Designing a minibinder against a putative archaeal kinase

The starting design is a helical minibinder of 90 residues that rests its second and third helices against the target, a putative [LysW]-aminoadipate/[LysW]-glutamate kinase from Thermoplasmatales. Every structure here, and every gain, loss or tie, comes from computation rather than measurement.

Target sequence: MQVIKIGGSLVSEILKNNDIINNFDLNGIIVHGGGNYINEFSKKFGMEQRFVTSPQGIRSRYTDKETLEFFIMVMAYINYKICHILENHGIKTVSISGINNRMAEASRKERLVIINERNRKMVIDGGYTGKINKINYDFLKNLVDSGYTPVVSPVAFSVESPLNVDADKMAANIAAALHAERLLIYTNVDGIYINGEKLSKTDIVSLKSMKIGNGMIQKVMAADIAVSSGVREVFIGNPGNIYQGTVVLNEL

Starting binder: MRRKNYEPLTSEQKKELVKNIQEKEGISRDEAVELLYEMVVFLSQQYTEREAEFLARQGLLEYGFDEADAAALVDFVMSNSLEVLKEIVQ

The two are predicted to dock like this:
């Protein structure tokens, strides 16, 4: 069994040119990102993306309650469009999120320390970004065993509110819980580059010691979750050429 | 999970790494230690310990430390309270 994460830029490409999926290995559980649709719909609806700054100057997206609701709506829309394309290509799908059957349980921080515009520390509400605590994998396993392909939106269950979660981490946590053979992280680039050269195969400890480009940081963290939990390998690369991406192992 | 190991830093090596931050930012030694500690606190708000360690190393690599120094400095900062960190680099 394998878990497949479809990166947001690749989601956008699939929606523009549906037939490219004929060249992809999509056998398993699919987790998708939001792609350009989050940004495009934010502009159309006049919803500004909110950012906060860490004490050391790092900016990160802040998910307040209204942003969470918007995120859920856009992710559901994308999920249905992906399912429609996959059904047209003979793949039997089930549209799902981490909410359904409490498949992915997560928690949020109640407080977050930030730096305001006047360069002073302040405490704000922690927002609605979740850390996954538990995957109830029996539900997913039963769907797959029944001949379905689950298509998973990166939204998790918590008692007080749904939470958005990182899609790479959602895919990695599902793969870890299922003891999947592989995690396939599909993206629009053909692998991880270090000093201008593509890594074809590496172990997670060596990879984590290297300077990672910003676009790959989440994918390296996802790979760590998976291989440290017994997933045999993580592929990171373009789905059109699975032999030329980066393969991450626990040990070489 | 195998972790790449580096030799522990001596007290003099720790002072030298902190001095690089002091000189680049134009701040005191205590302020440089506080800056490092606060980076780890912020990351720990949103990430697991393993993730925070990785992200802190990435931040130090971006800042200009090499792989061995970044790893050792993050281990130093994450293994001690702020009070102990300040005492060690006196």
């Amino acid at each position: 069994m394998q878990v497949i994460k479809i990166g947001g830029s690749l989601v956008s490409e699939i929606l523009k040119n549906n037939d490219i999926i004929n060249n992809f290995d999509l056998n398993g559980i699919i987790v998708h990102g939001g792609g350009n649709y989050i940004n495009e719909f934010s502009k159309k609806f006049g919803m500004e993306q909110r950012f906060v700054t860490s004490p050391q100057g790092i900016r990160s997206r802040y998910t307040d309650k209204e942003t969470l609701e918007f995120f859920i709506m856009v992710m559901a829309y994308i999920n249905y469009k992906i399912c429609h394309i996959l059904e047209n290509h003979g793949i039997k799908t089930v549209s799902i999120s981490g909410i359904n059957n409490r498949m992915a349980e997560a928690s949020r921080k109640e407080r977050l320390v930030i730096i305001n515009e006047r360069n002073r520390k302040m405490v704000i509400d922690g927002g609605y970004t979740g850390k996954i605590n538990k995957i109830n994998y029996d539900f997913l396993k039963n769907l797959v065993d029944s001949g379905y392909t689950p298509v998973v939106s990166p939204v998790a269950f918590s008692v007080e509110s749904p939470l958005n979660v990182d899609a790479d981490k959602m895919a990695a946590n599902i793969a870890a819980a299922l003891h999947a053979e592989r995690l396939l992280i599909y993206t629009n680039v053909d692998g991880i580059y270090i000093n201008g050269e593509k890594l074809s195969k590496t172990d997670i400890v060596s990879l984590k010691s290297m300077k990672i480009g910003n676009g790959m940081i989440q994918k390296v963290m996802a790979a760590d979750i998976a291989v440290s939990s017994g997933v045999r390998e993580v592929f990171i690369g373009n789905p059109g050429n699975i032999y030329q991406g980066t393969v991450v192992l626990n040990e070489l | 999970m195998r972790r790449k190991n580096y030799e522990p830093l001596t007290s003099e090596q720790k002072k030298e790494l902190v001095k690089n931050i002091q000189e680049k930012e134009g701040i005191s030694r205590d302020e440089a230690v506080e800056l490092l500690y606060e980076m780890v606190v912020f990351l720990s708000q949103q990430y697991t310990e393993r993730e925070a360690e990785f992200l802190a190393r990435q931040g130090l690599l971006e800042y200009g430390f090499d792989e061995a120094d970044a790893a050792a400095l993050v281990d130093f900062v994450m293994s001690n309270s702020l009070e102990v960190l300040k005492e060690i680099v006196q």

The binder's second helix lies along the target's Pro55, Gln56, Leu112, Val113 and Lys121. Its third helix covers a nonpolar patch around the target's Ile212, Val220 and Met221, with salt bridges to Lys169, Lys211 and Asp224 at the rim. Each round mutates the best design so far and is compared with it.

Round 1 puts glutamine in place of Met39, methionine in place of Glu51 and leucine in place of Glu67. The old residues touch the target's Gln56, Lys169 and Met221, and Ser209, respectively. Predicted binding is far weaker, and the variant has no reliable pose. Losing the salt bridge to Lys169 may contribute, but the three mutations cannot be separated.

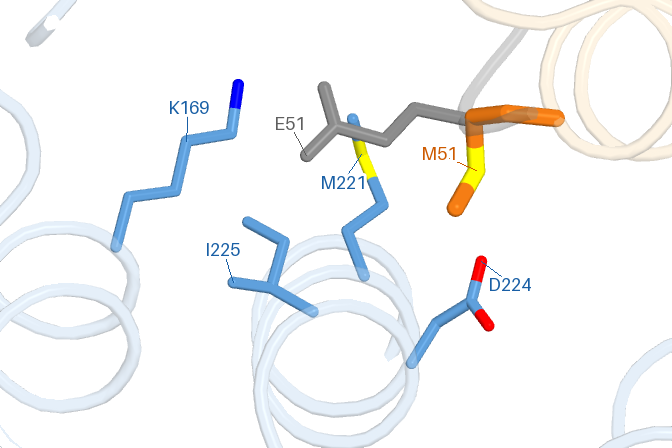
Methionine in place of Glu51 near the target's Lys169 and Met221, with the old side chain gray, the new one orange and target residues blue. Each close-up shows one of several predicted models, with close polar atoms joined by dashes; the description keeps to bonds found in a majority of the models.

Round 2 tries lysine in place of Arg3, which grazes the target's Val205, and isoleucine in place of Phe54, which lies against its Lys208, Ile212, Val220 and Met221. Computed binding drops sharply, and no position can be assigned with confidence. The likelier cause is isoleucine, whose smaller, branched side chain cannot cover what a flat ring does.

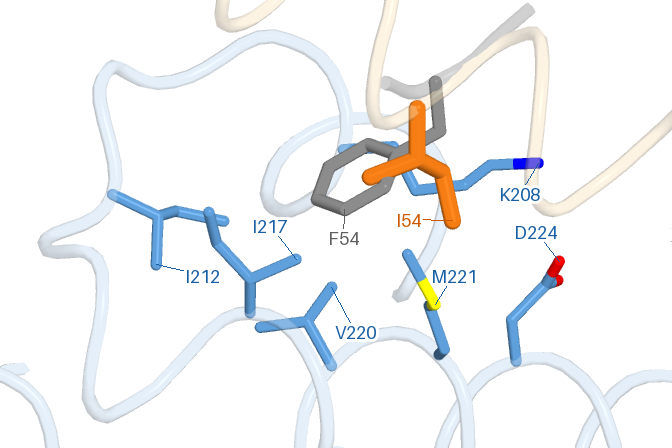
Isoleucine in place of Phe54, with the target's Lys208, Ile212, Val220 and Met221.

In round 3, glutamate goes in place of Gln45 and asparagine in place of Gln46. Both glutamines rest on the target's Leu112, and Gln45 also contacts Val113 and hydrogen-bonds to its backbone. The modelled interaction gets stronger, and both mutations are kept. The new residues only brush the target, both at Lys109 and Asn46 also at Leu112, so contacts hardly explain the gain. Added negative charge may suit this basic neighborhood.

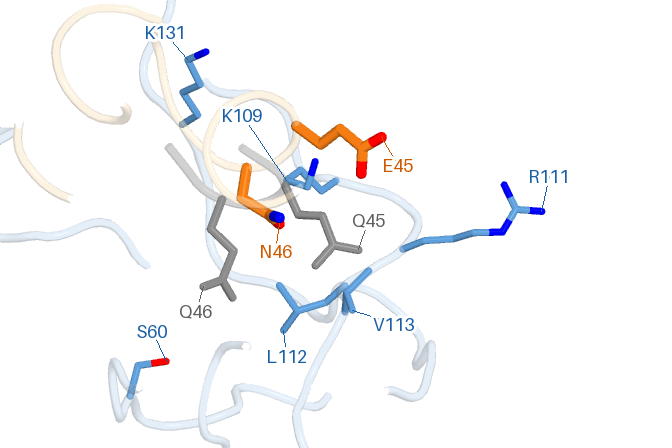
Glutamate in place of Gln45 and asparagine in place of Gln46, near the target's Lys109, Arg111, Leu112 and Val113.

Round 4 brings lysine in place of Arg29, which has no lasting contact, and tyrosine in place of Glu38, now only grazing the target's Lys121. This variant is a poorer predicted binder. Tyr38 leans on Lys121, Glu45 forms a salt bridge with the target's Arg111, and Asn46 hydrogen-bonds to that arginine's backbone. These added contacts leave the decline unexplained.

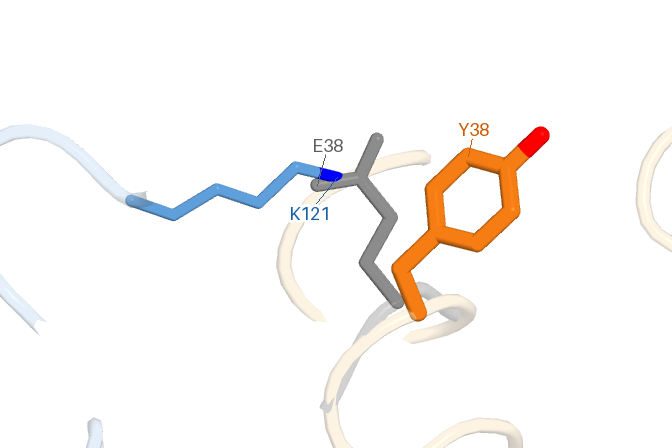
Tyrosine in place of Glu38 beside the target's Lys121, with the old binder laid onto the new pose.

Round 5 has aspartate in place of Lys4, which skims the target's Ser209, and lysine in place of Phe42, which no longer holds a contact. Computed binding goes down. Asp4 makes no steady contact, while Lys42 just reaches the target's Lys121. Repulsion between the lysines could outweigh the backbone hydrogen bond that Asn46 again makes to the target's Arg111.

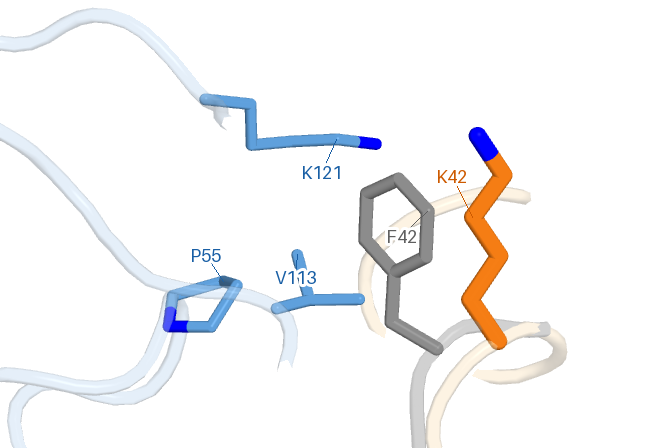
Lysine in place of Phe42, with the target's Pro55, Val113 and Lys121.

Round 6 combines glutamate in place of Lys4, arginine in place of Lys14 and tyrosine in place of Glu38. Lys4 and Glu38 lightly touch the target's Ser209 and Lys121, respectively, and Lys14 touches nothing consistently. The modelled interaction gets much weaker. Tyr38 and Asn46 repeat their round 4 contacts, and the other new residues make none. Both acidic replacements of Lys4 accompany declines, though neither is tested alone.

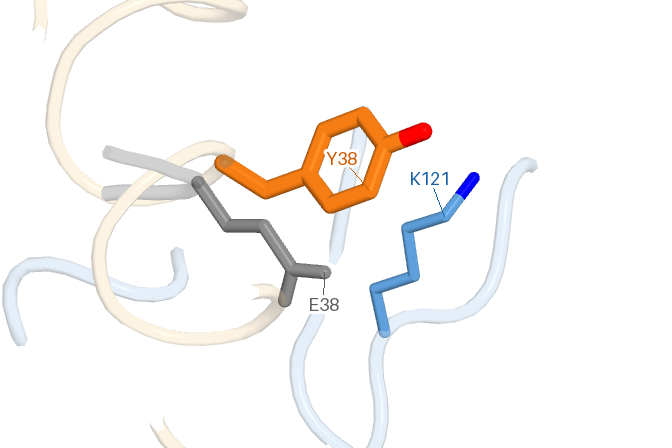
Tyrosine in place of Glu38, next to the target's Lys121.

Round 7 uses tyrosine in place of Glu38, aspartate in place of Phe42 and isoleucine in place of Gly59. Of these, only Glu38 touches the target, faintly, at Lys121. Predicted binding is stronger, and all three mutations carry forward. The pose shifts: Tyr38 spans the target's Val113 and Lys121, Asp42 meets Val113, and Ile59 brushes Gln56. The binder's Met39 gains the target's Pro55 and a backbone hydrogen bond to Gln56, and its Gln58 reaches Ile217, while Glu67 leaves Ser209. Tyrosine's value seems to depend on its neighbors, perhaps because a smaller residue one turn away lets the helix settle differently.

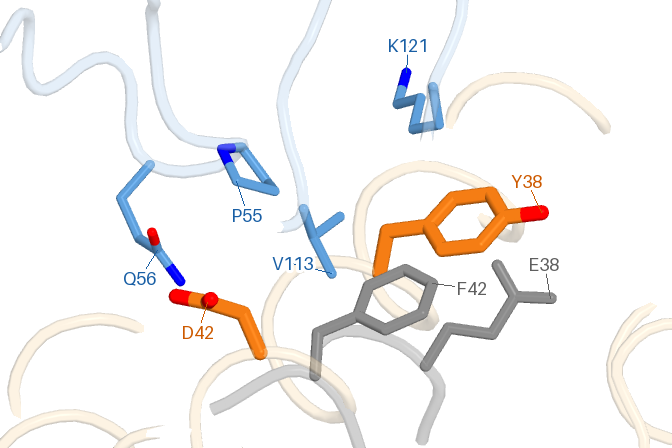
Aspartate in place of Phe42 and tyrosine in place of Glu38, with the target's Pro55, Gln56, Val113 and Lys121.

Round 8 puts tyrosine in place of Lys24, tyrosine in place of Leu43 and threonine in place of Glu45. Lys24 sits near the target's like-charged Lys211, Leu43 grazes Gln56, and Glu45 now pairs with Arg111. The result is a much poorer predicted binder. Tyr43 hydrogen-bonds to Gln56 and Tyr24 skims Lys211, but Thr45 loses Arg111, and the binder's Glu62 loses its salt bridge to Lys211. The broken charge pairs probably cost more than the new contacts return.

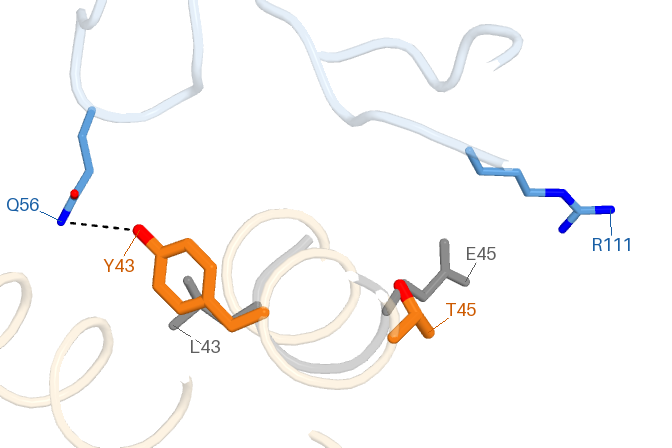
Tyrosine in place of Leu43 and threonine in place of Glu45, with the target's Gln56 and Arg111.

Round 9 tries isoleucine in place of Glu7 and arginine in place of Lys14, neither in steady contact with the target. Computed binding stays about level, and neither is kept. The replacements also stay clear of the target, which suggests that Arg14 is not the main problem in round 6.

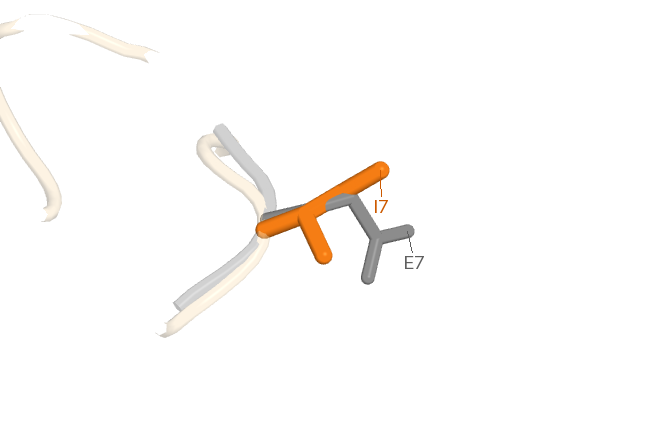
Isoleucine in place of Glu7, with no target residue close enough to draw.

Round 10 introduces phenylalanine in place of Met39, asparagine in place of Asp42 and proline in place of Asn46. Met39 contacts the target's Pro55 and Gln56, Asp42 rests on Val113, and Asn46 touches Lys109 and hydrogen-bonds to the Arg111 backbone. Predicted binding is far weaker, with no dependable pose. Proline can distort a helix and cannot donate that hydrogen bond, although the bulkier ring or lost charge could also matter.

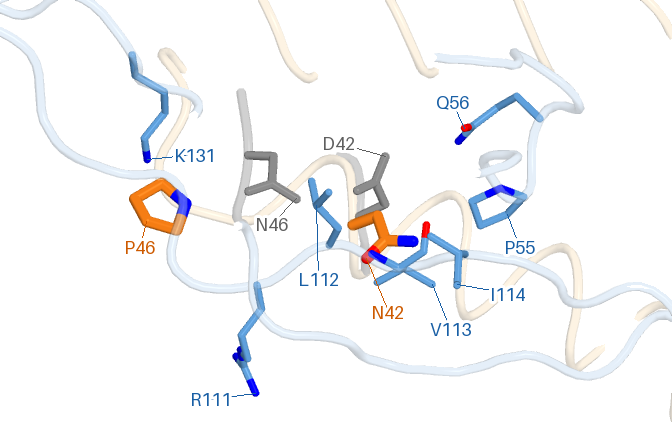
Proline in place of Asn46 and asparagine in place of Asp42 near the target's Arg111 and Val113, with the variant laid onto the earlier design's pose.

Round 11 has lysine in place of Glu25, proline in place of Ala70 and alanine in place of Val89, all without lasting target contacts. Computed binding goes up, and this becomes the best design so far. The new residues make no contacts either. Elsewhere, the binder's Leu55 settles on the target's Ile217 and Ile59 on Gln56, while Met39 loses its backbone hydrogen bond. The effect is presumably indirect, through how the helices sit.

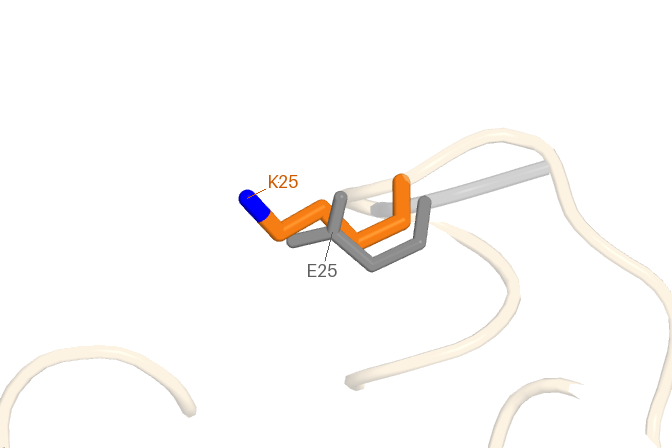
Lysine in place of Glu25, with no target residue within drawing range.

In round 12, valine goes in place of Ser44, methionine in place of Phe65 and lysine in place of Glu87. None of the originals holds a target contact. The modelled interaction is essentially unchanged, and the mutations are left behind. Their side chains likewise miss the target, which probably explains the tie.

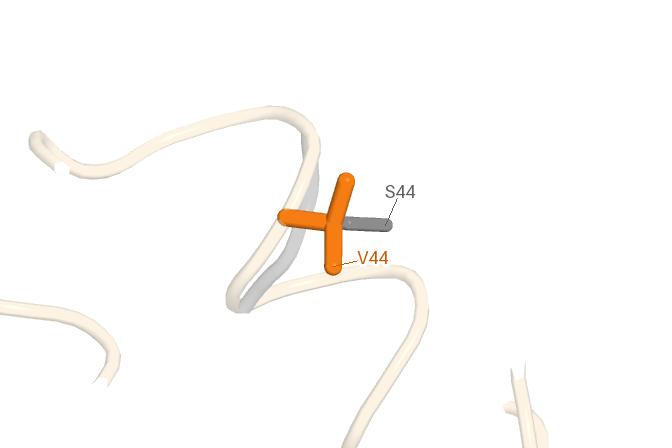
Valine in place of Ser44, with no target residue near enough to show.

Round 13 tries lysine in place of Glu31, aspartate in place of Glu34 and methionine in place of Glu51. The first two glutamates graze the target's Lys121, while Glu51 pairs with Lys169 and touches Met221. Predicted binding is weaker. Met51 contacts the target's Met221 and Ile225 but cannot form the salt bridge, and Lys31 and Asp34 lose Lys121. The binder's Leu35, Tyr38 and Leu55 also shed contacts. As in round 1, nonpolar bulk seems a poor trade for charge at position 51.

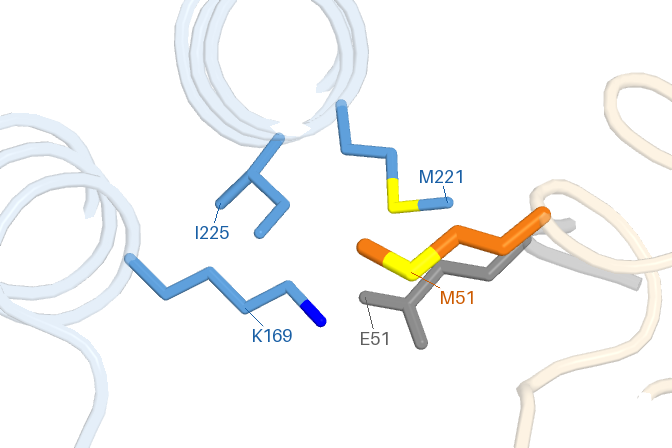
Methionine in place of Glu51, with the target's Lys169, Met221 and Ile225.

Round 14 pairs alanine in place of Leu55, which covers the target's Ile217 and Met221, with tyrosine in place of Ile59, which rests on Gln56. Computed binding falls steeply. Ala55 scarcely reaches Met221. Tyr59 adds a hydrogen bond to Gln56, but the binder's Met39 loses the target's Pro55 and Gln56. Alanine probably leaves the patch underfilled, while tyrosine may crowd the neighboring helix.

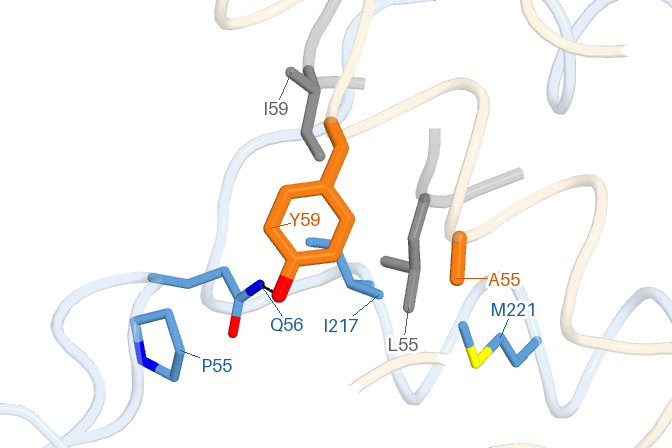
Alanine in place of Leu55 and tyrosine in place of Ile59, with the target's Pro55, Gln56, Ile217 and Met221.

Round 15 brings serine in place of Glu34, histidine in place of Leu35 and aspartate in place of Glu62. Glu34 skims the target's Lys121, Leu35 lies against Pro55 and Lys121, and Glu62 pairs with Lys211. Predicted binding is about the same, so none is adopted. Ser34 and His35 still touch Lys121, and Asp62 retains the salt bridge. Preserving these interactions may be enough, even without the Pro55 contact.

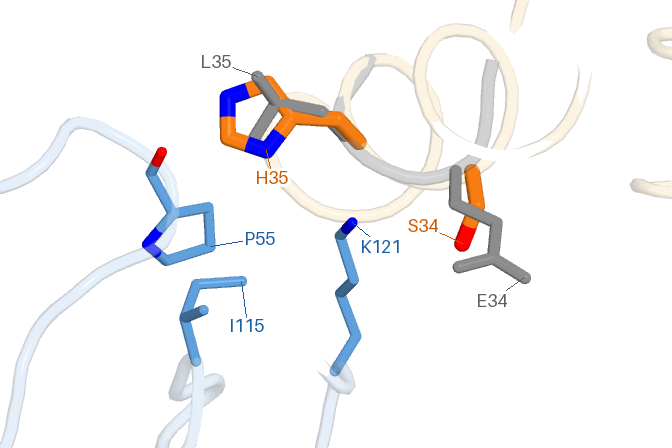
Histidine in place of Leu35 and serine in place of Glu34, near the target's Pro55, Ile115 and Lys121.

Round 16 uses arginine in place of Tyr47, lysine in place of Arg50 and alanine in place of Leu55. Tyr47 and Leu55 both contact the target's Met221, Leu55 also covers Ile217, and Arg50 pairs with Asp224 near Lys208. The modelled interaction gets weaker. Lys50 keeps the salt bridge and adds a hydrogen bond to the target's Ser228, but Arg47 only brushes Lys131 and Ala55 loses contact. Uncovering the nonpolar patch is the likely cost.

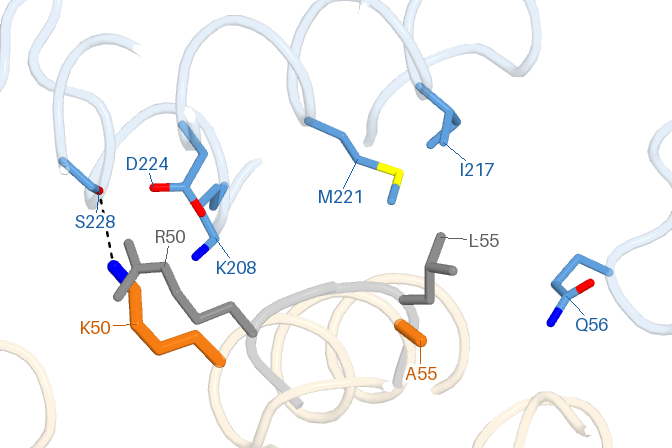
Lysine in place of Arg50 and alanine in place of Leu55, with the target's Ile217, Met221, Asp224 and Ser228.

Round 17 puts glutamate in place of Arg50, phenylalanine in place of Leu55 and methionine in place of Leu61. The old residues engage the target's Asp224, Ile217 and Met221, and Met210 and Lys211, respectively. This is a far poorer predicted binder. Phe55 and Met61 touch more of the target, but Glu50 loses the salt bridge, and the binder's Tyr47 and Ile59 lose their contacts. Repulsion from Asp224 and crowding by the ring are both plausible.

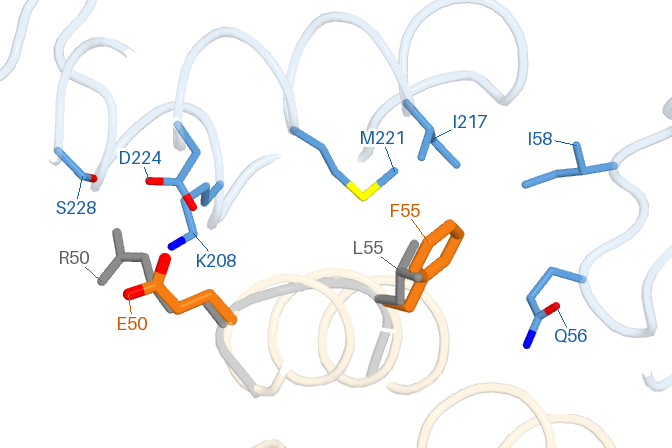
Phenylalanine in place of Leu55 and glutamate in place of Arg50, with the target's Gln56, Ile217, Met221 and Asp224.

The best design overall comes from round 11 and carries the mutations of rounds 3, 7 and 11. It is a far better predicted binder than the start, with a confidently modelled interface.

Its sequence: MRRKNYEPLTSEQKKELVKNIQEKKGISRDEAVELLYYMVVDLSENYTEREAEFLARQILLEYGFDEADPAALVDFVMSNSLEVLKEIAQ

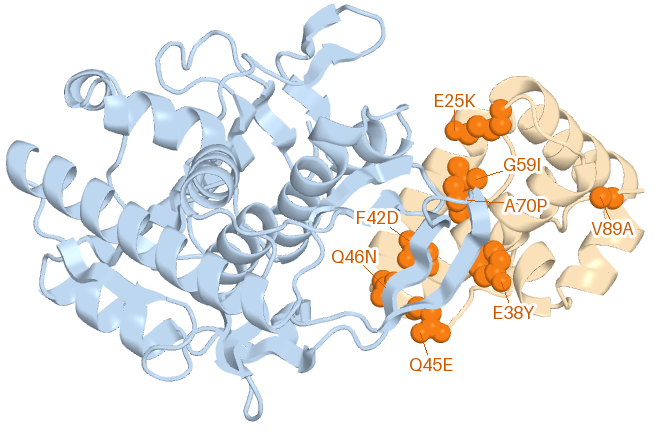
The whole final complex, with the target pale blue, the binder pale orange and side chains that differ from the start as orange spheres.

The predictions favor covering the target's Ile212, Ile217, Val220 and Met221 with an aromatic ring at binder position 54 and a medium nonpolar side chain at 55, flanked by Tyr47 and Leu61. The binder's Gln58 adds hydrogen bonds to the target's backbone at Lys208, Met210 and Ile212. Around this patch, they favor complementary charges: acids at binder positions 45, 51 and 62 for the target's Arg111, Lys169 and Lys211, and a base at 50 for Asp224.

Along the target's Pro55, Gln56, Val113 and Lys121, the favored binder combination is Tyr38, Met39, Asp42 and Ile59, with Asn46 bonding to the backbone of the target's Arg111. With the caution that mutations always come in groups here, the predictions argue against shrinking Phe54, shrinking or enlarging Leu55, replacing Met39, putting lysine at 42 or proline at 46, and trading these salt bridges for extra packing.